Swaps in a minibinder against 6-carboxy-5,6,7,8-tetrahydropterin synthase

The surface covered by the binder comprised one helix and the neighbouring strands and loops of a bacterial enzyme, 6-carboxy-5,6,7,8-tetrahydropterin synthase. All structures and outcomes here were computed rather than measured, and real binding may differ.

Target sequence: MKVVKSFSFDIAHMLDCHDGKCKNLHGHTYRLEVEISGELIQDGPKEGMIMDFSDLKQAVKQWIVDPMDHAFLYNTKSEREVALAEMLEGWDLKTYALDCRTTAEAVSYHIYHVLREQGNLPVTRIRLWETPTSYSEYEGE

Starting minibinder, 63 residues: SGDDEDEFDIILIIAKIMMGAKTFEEFKELLQEQMDENDDEDDFTEEMIEEMLEAFARLMEEG

Modelled complex:
Amino acid sequence: MKVVKSFSFDIAHMLDCHDGKCKNLHGHTYRLEVEISGELIQDGPKEGMIMDFSDLKQAVKQWIVDPMDHAFLYNTKSEREVALAEMLEGWDLKTYALDCRTTAEAVSYHIYHVLREQGNLPVTRIRLWETPTSYSEYEGE
Amino acid sequence: SGDDEDEFDIILIIAKIMMGAKTFEEFKELLQEQMDENDDEDDFTEEMIEEMLEAFARLMEEG
Repeated sequence: MKVVKSFSFDIAHMLDCHDGKCKNLHGHTYRLEVEISGELIQDGPKEGMIMDFSDLKQAVKQWIVDPMDHAFLYNTKSEREVALAEMLEGWDLKTYALDCRTTAEAVSYHIYHVLREQGNLPVTRIRLWETPTSYSEYEGE
Repeated sequence: SGDDEDEFDIILIIAKIMMGAKTFEEFKELLQEQMDENDDEDDFTEEMIEEMLEAFARLMEEG
């Protein structure tokens, strides 16, 4: 049995030199779809559910949405992005580090693994919408 | 919250100045434009401006 919960949050990030031009910081509103699977609960007040949606919501907010929302997402392997992030952090502004370029694909991969490994959620699929018509999707390996 | 929105706006402004300028002249112009838009609030302290200048100089050397 599978269910999907949607979330929304805003990030800022930069992607260096992808077409030969100096890259600008970009703000994005992400729409996140988290798919979980599992057996239905057999008895009690949650009978017929995989898990309580309030518990699912709280876990995704704790591990992904609240840490990433309104943050500068950056690549720890980029000297330019690290320099900006360190300056922002020195001013108590919000950042979120990844160990790769902050592409939607890499962010989807990261969200999947954090929710499974830290959030202990039975996540089967992450879909991350950058625009109303484009998304990246990760289902694990 | 409104505090999160204000901080996010500051992040975008800093990045606009730091990454949008290609010369020190452009950097000073963008910074001055931002400071002129904020009549009653200091977005940037003198220490923050110095840190921005140092970071910008490093980025220019890498360019």

Each step made one or two swaps in the working design, meaning the best binder up to that point.

Step 1. Ile11Thr and Glu62Lys altered the first and third helices of the starting design, which had no reliable placement on the target. The predicted interface was about as stable as before. The placement stayed uncertain, and neither swap was kept.

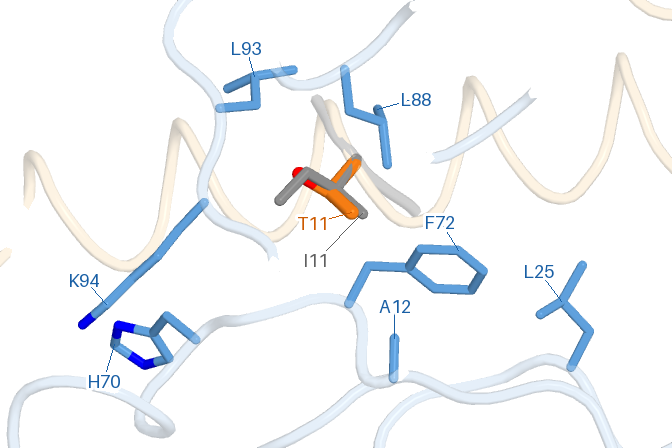
Ile11Thr near target Phe72, Leu88 and Leu93, with the old side chain gray, the new one orange and target residues blue. These views use one predicted model apiece and draw its polar contacts as dashes; the text counts only contacts that most of the models share.

Step 2. Glu51Ala and Leu59Ala trimmed two third-helix side chains whose partners were still unknown. The prediction was for reduced binding. With neither design settled on the target, contacts could not explain why, and the pair was dropped.

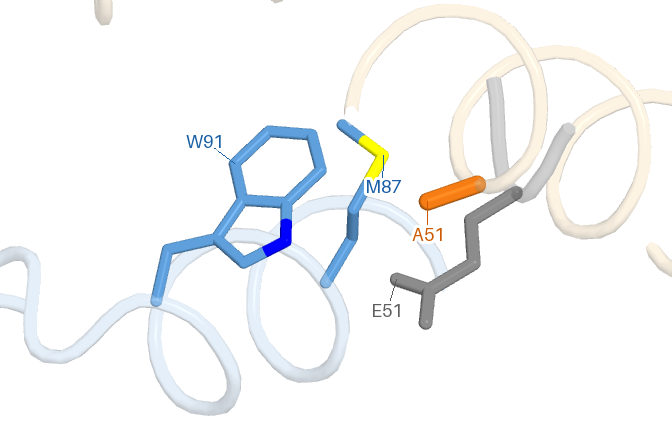
Glu51Ala beside target Met87 and Trp91.

Step 3. Ala15Val enlarged a first-helix residue with no established contacts. Grafting it onto the working design improved the predicted grip. The binder now took a definite position, with Val15 against target Phe72. The added methyl groups probably gave that ring a better hydrophobic partner. The swap was kept.

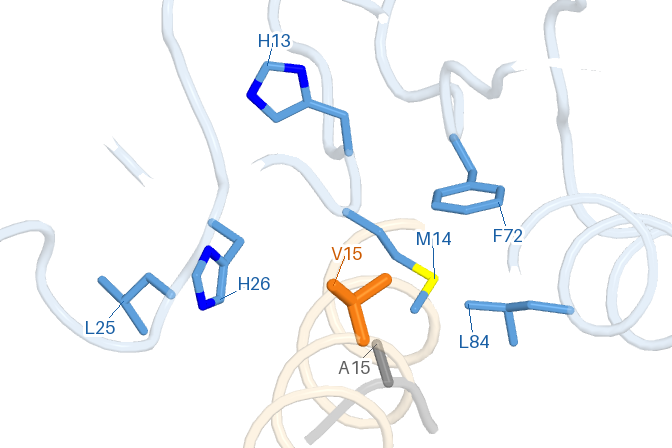
Ala15Val among target Met14, His26 and Phe72.

Step 4. Glu62Tyr replaced an acid lying close to target Glu79. The variant's modelled binding was judged better, and it became the working design. Tyr62 rested against target Glu79 and Arg80, likely exchanging repulsion between negative charges for useful packing.

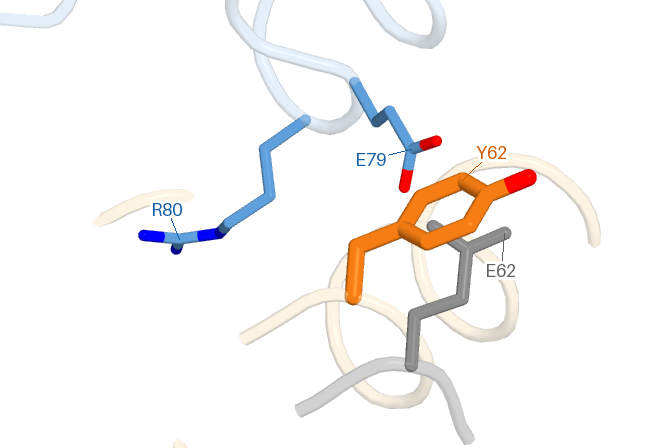
Glu62Tyr beside target Glu79 and Arg80.

Step 5. Lys16Tyr and Glu47Lys changed two residues without consistent target contacts. Predicted affinity moved sharply downward. The binder lost its defined placement, and this step alone could not say which swap was responsible. Both were discarded.

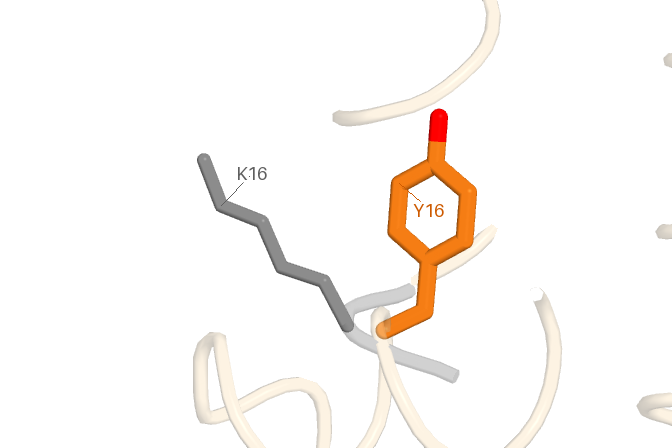
Lys16Tyr, with the variant laid onto the earlier design's pose.

Step 6. Asp4Arg changed a residue grazing target His70, and Ile14Val shortened one against target Met87 and Trp91. The variant was predicted to outperform the working design, and both were kept. Arg4 leaned on target His70, Val14 met target Leu88 and Trp91, and binder Ile10 gained target Trp91 and Leu93. The first helix may have seated more closely, though neither swap was tested alone.

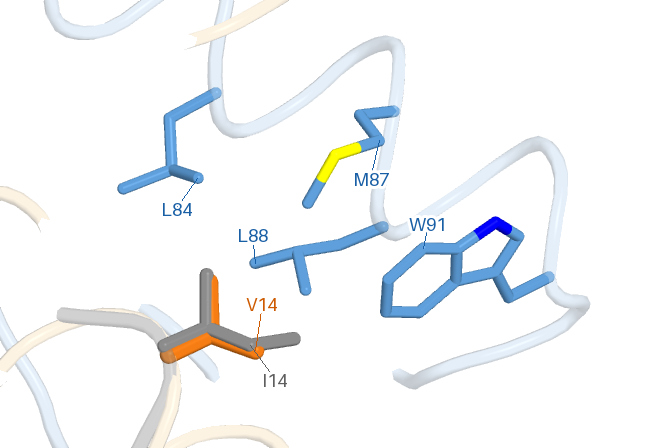
Ile14Val near target Met87, Leu88 and Trp91.

Step 7. Leu12Ala cut back a contact with target Ala12, while Tyr62His changed the ring against target Glu79 and Arg80. The modelled interface was less stable. Binder Ala12 only brushed target Leu25, and binder Arg58 lost its salt bridge to target Glu86. His62 retained its neighbours and added a hydrogen bond to target Glu79, apparently too little compensation. Neither swap stayed.

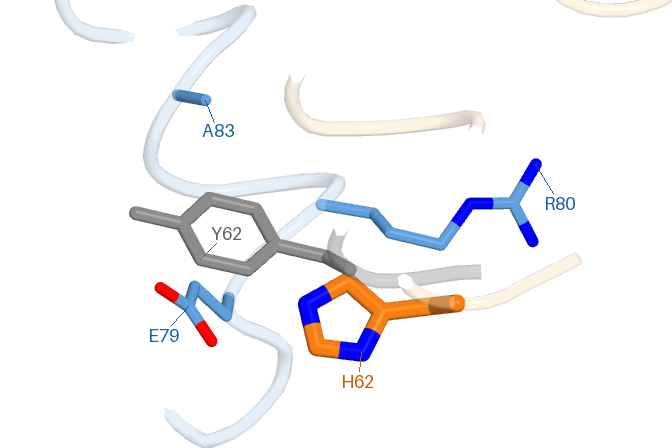
Tyr62His near target Glu79, Arg80 and Ala83.

Step 8. Tyr62Met replaced the same ring, beside target Glu79 and Arg80, with a flexible chain. The predicted call was essentially no change in binding. Met62 kept both partners, suggesting that a ring was unnecessary, although binder Arg58 lost target Ala83 and Glu86. The working design retained Tyr62.

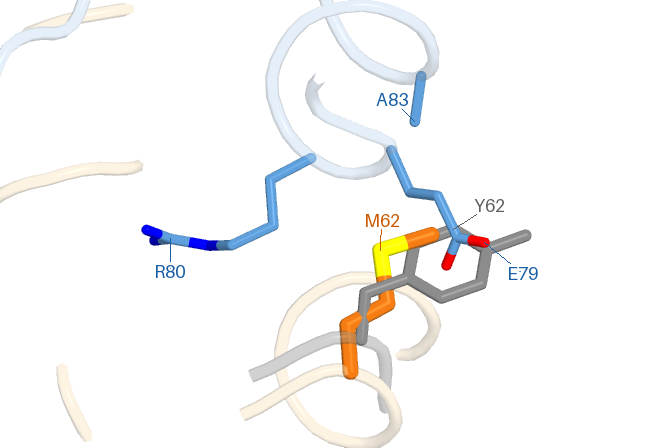
Tyr62Met near target Glu79, Arg80 and Ala83.

Step 9. Lys16Tyr, on its own, replaced a lysine now skimming target His26. It greatly loosened the predicted grip and was rejected. No dependable placement remained, so this swap could have accounted for step 5. The lysine's slight contact did not explain so large a loss.

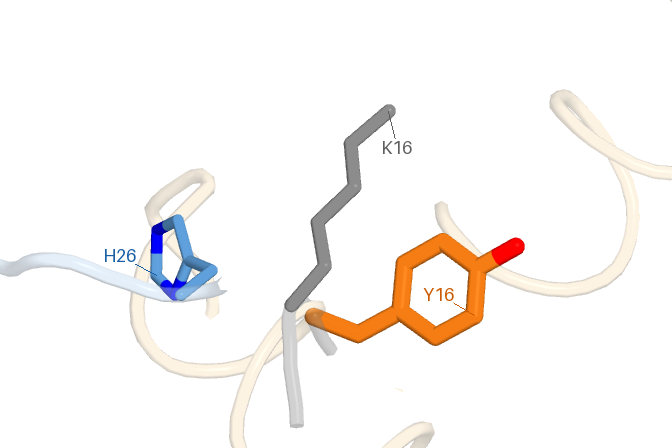
Lys16Tyr near target His26, with the variant laid onto the earlier design's pose.

Step 10. Phe8His changed a ring lying across target Asp10, Ile11, Ala12 and His70, and Val15Leu enlarged the residue against target His26 and Phe72. Computed binding was judged far worse, and both were dropped. His8 lost target Ala12, while Leu15 added target Ala12 and His13. Binder Met18 gained target Leu84, but binder Met19 left target His26. Either the more polar ring or the bulkier leucine could have disturbed the helix's fit.

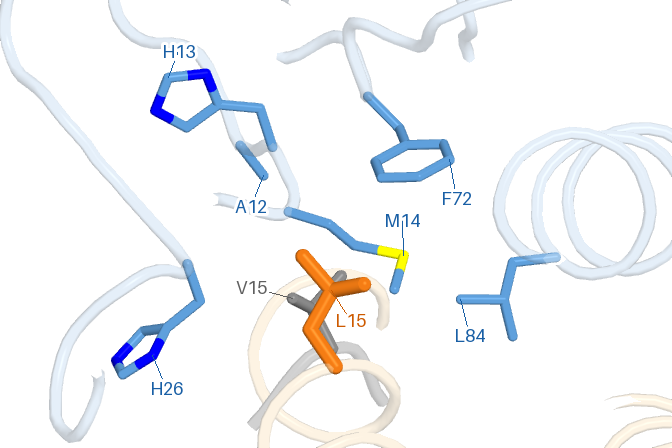
Val15Leu among target Ala12, His13, His26 and Phe72.

Step 11. Lys16Phe replaced the lysine near target His26, and Arg58Tyr replaced an arginine that touched target Ala83 and paired with target Glu86. Expected affinity fell steeply, and neither was kept. The binder's position became uncertain. This resembled the earlier aromatic swaps at position 16, although removing the salt bridge may have contributed.

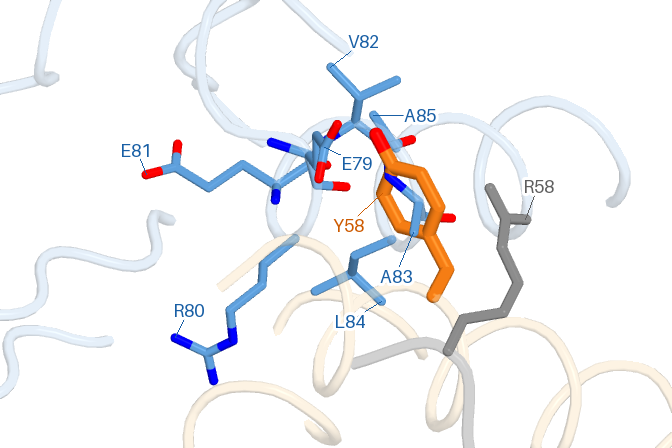
Arg58Tyr near target Glu79 through Ala85, with the variant laid onto the earlier design's pose.

Step 12. Ala55Leu and Gly63Gln enlarged residues that lightly touched target Met87 and Arg80, respectively. The variant performed better than the working design in the prediction, and both were carried forward. Leu55 reached Ala83, Leu84 and Met87 on the target helix, whereas Gln63 found no lasting partner. Covering that hydrophobic patch plausibly outweighed binder Arg58's loss of target Ala83 and Glu86, but the swaps were not separated.

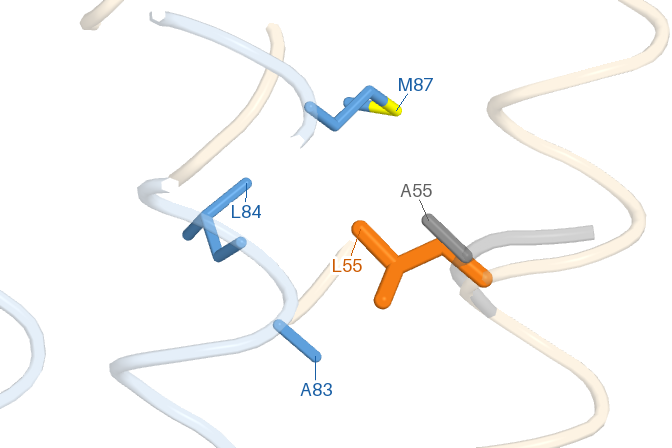
Ala55Leu beside target Ala83, Leu84 and Met87.

Step 13. Arg4Lys changed a residue against target His70 and near the like charge of target Lys94, and Glu7Ser shortened one against target Leu93. The interface was predicted to be about as stable as before. Lys4 kept target His70 and formed a salt bridge with target Asp69, while Ser7 scarcely reached target Leu93. Gain and loss may have cancelled. Neither was adopted.

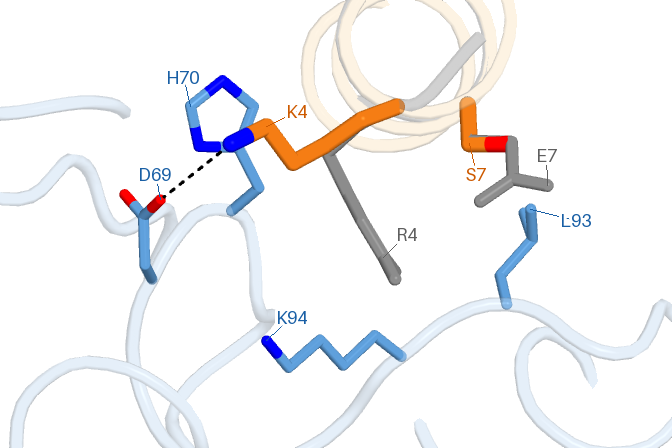
Arg4Lys and Glu7Ser near target Asp69, His70, Leu93 and Lys94.

Step 14. Asp42Val changed a loop residue with no regular target partner, and Tyr62Met replaced the ring against target Glu79 and Arg80. The prediction was enhanced binding, and both were kept. Val42 also lacked a partner and Met62 had the tyrosine's neighbours, so contacts did not explain the gain. Tyr62Met had been neutral in step 8, which hinted at the loop swap, but the working design had since changed.

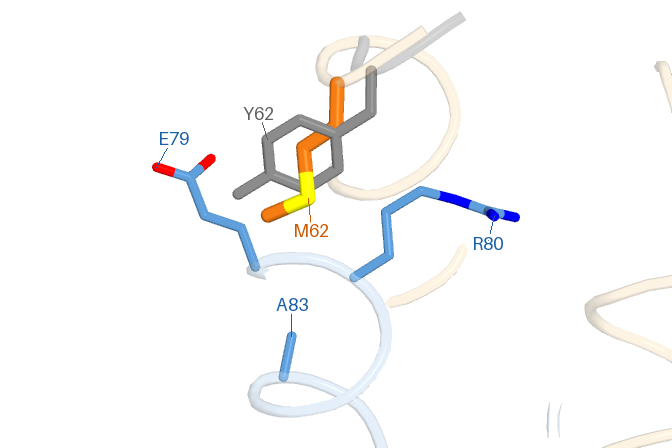
Tyr62Met beside target Glu79, Arg80 and Ala83.

Step 15. Phe8Ile removed the ring spanning target Asp10, Ile11, Ala12 and His70. It loosened the modelled grip and was dropped. Ile8 held only target Ile11 and His70, although binder Ile11 gained target Ala12 and binder Leu12 gained target His26. A broad, flat ring probably covered this surface better than a branched chain.

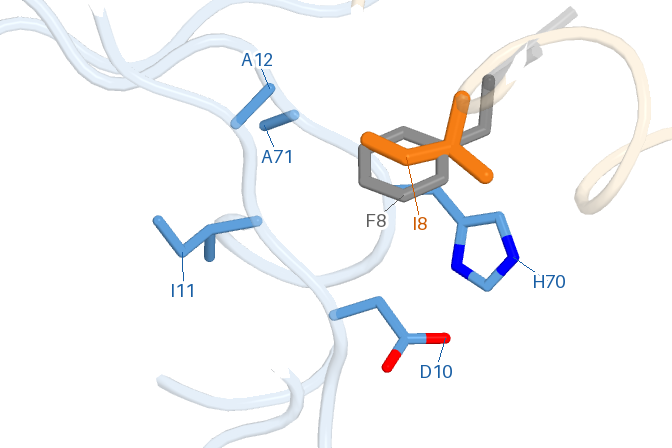
Phe8Ile among target Asp10, Ile11, Ala12 and His70.

Step 16. Ile10Leu reshaped a residue against target Trp91 and Leu93, and Val15His replaced the valine against target His26 and Phe72. Predicted binding was judged far worse, and both were discarded. Leu10 kept only target Leu93, and His15 shifted to target Leu25. Binder Ile11, Leu12 and Met19 lost target Phe72, Ala12 and His26, respectively, while binder Leu59 gained a backbone hydrogen bond to target Arg80. A polar ring at position 15 may have unseated the first helix, though Leu10 could share responsibility.

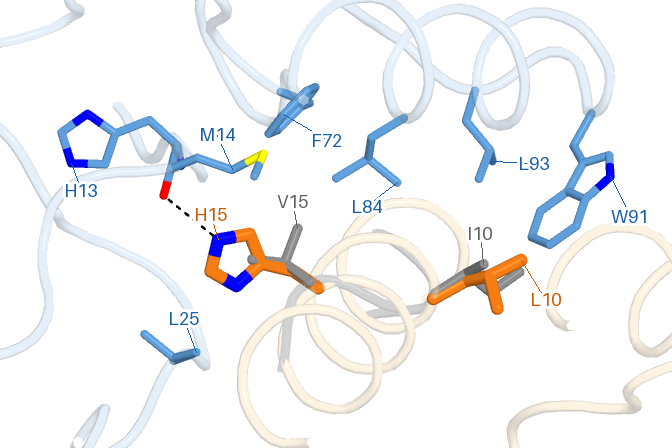
Val15His and Ile10Leu with target Leu25, Phe72, Trp91 and Leu93.

Step 17. Ile10Tyr and Val15Ile enlarged the same two residues, the first against target Trp91 and Leu93, the second against target His26 and Phe72. Computed affinity hardly moved. Tyr10 merely grazed target Leu93, but Ile15 added target Ala12 and His13, and binder Phe44 reached target Trp91. These changes may have balanced, and the working design stood.

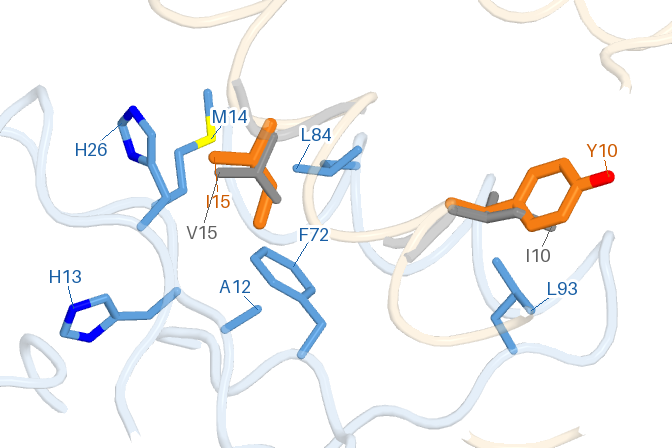
Val15Ile and Ile10Tyr with target Ala12, His13, His26, Phe72 and Leu93.

Step 18. Leu59Met lengthened a residue resting on target Arg80. The variant was predicted to perform on par with the working design. Met59 also reached target Met14 and Leu84, with any benefit perhaps offset by the cost of ordering a more flexible chain. It was not kept.

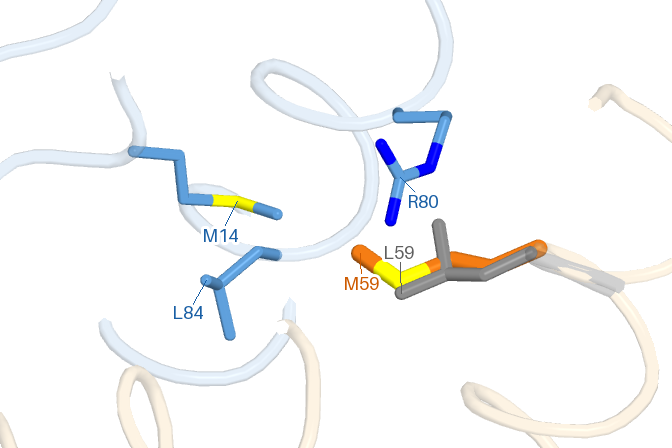
Leu59Met near target Met14, Arg80 and Leu84.

Step 19. Lys16Tyr replaced a lysine by now lying against target His26, and Gln63Phe changed the last residue, which faintly touched target Arg80. The modelled interface was far less stable, and both were rejected. As with every aromatic swap at position 16, no reliable placement emerged, leaving the effect of Phe63 unknown.

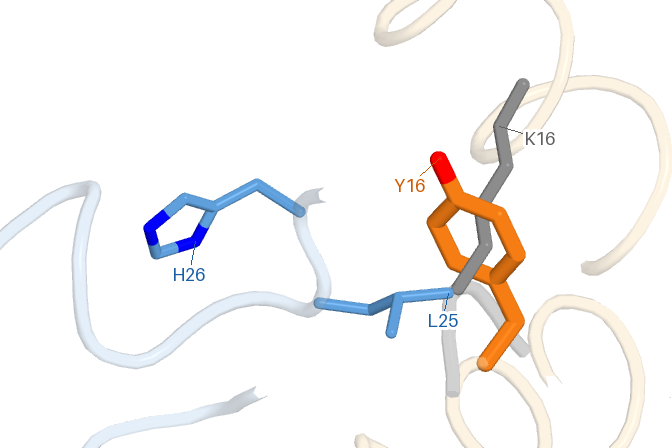
Lys16Tyr near target Leu25 and His26.

The best design overall came from step 14 and carried Asp4Arg, Ile14Val, Ala15Val, Asp42Val, Ala55Leu, Glu62Met and Gly63Gln. Its predicted binding was far better than the start's, with a confidently modelled interface.

Final sequence: SGDREDEFDIILIVVKIMMGAKTFEEFKELLQEQMDENDDEVDFTEEMIEEMLELFARLMEMQ

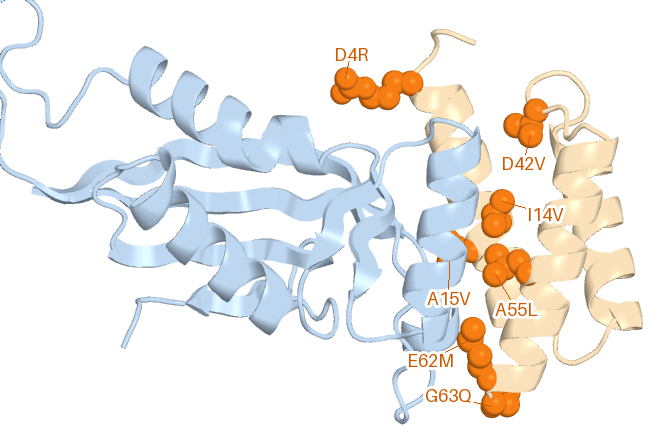
The whole final complex, with the target pale blue, the binder pale orange and side chains that differ from the start as orange spheres.

The predictions favored two binder helices presenting a largely hydrophobic face. On the first, they favored phenylalanine at position 8, across target Asp10 through Ala12 and His70, and a compact branched residue at 15, against target His26 and Phe72. Valine beat alanine there, and isoleucine was tolerated in a paired swap. Binder Ile10, Ile11 and Val14 together covered target Leu88, Trp91 and Leu93.

On the third helix, the favored design placed Met48, Glu51 and Met52 around target Trp91, with Glu51 supplying a hydrogen bond, and Leu55 against target Ala83, Leu84 and Met87. Binder position 62 suited an uncharged tyrosine or methionine beside target Glu79 and Arg80.

The predictions disfavored an acid at binder position 62, isoleucine at 8 and, most consistently, an aromatic ring in place of Lys16. Leucine or histidine at 15 and alanine at 12, 51 or 59 also appeared in weaker predicted binders, although always alongside another swap.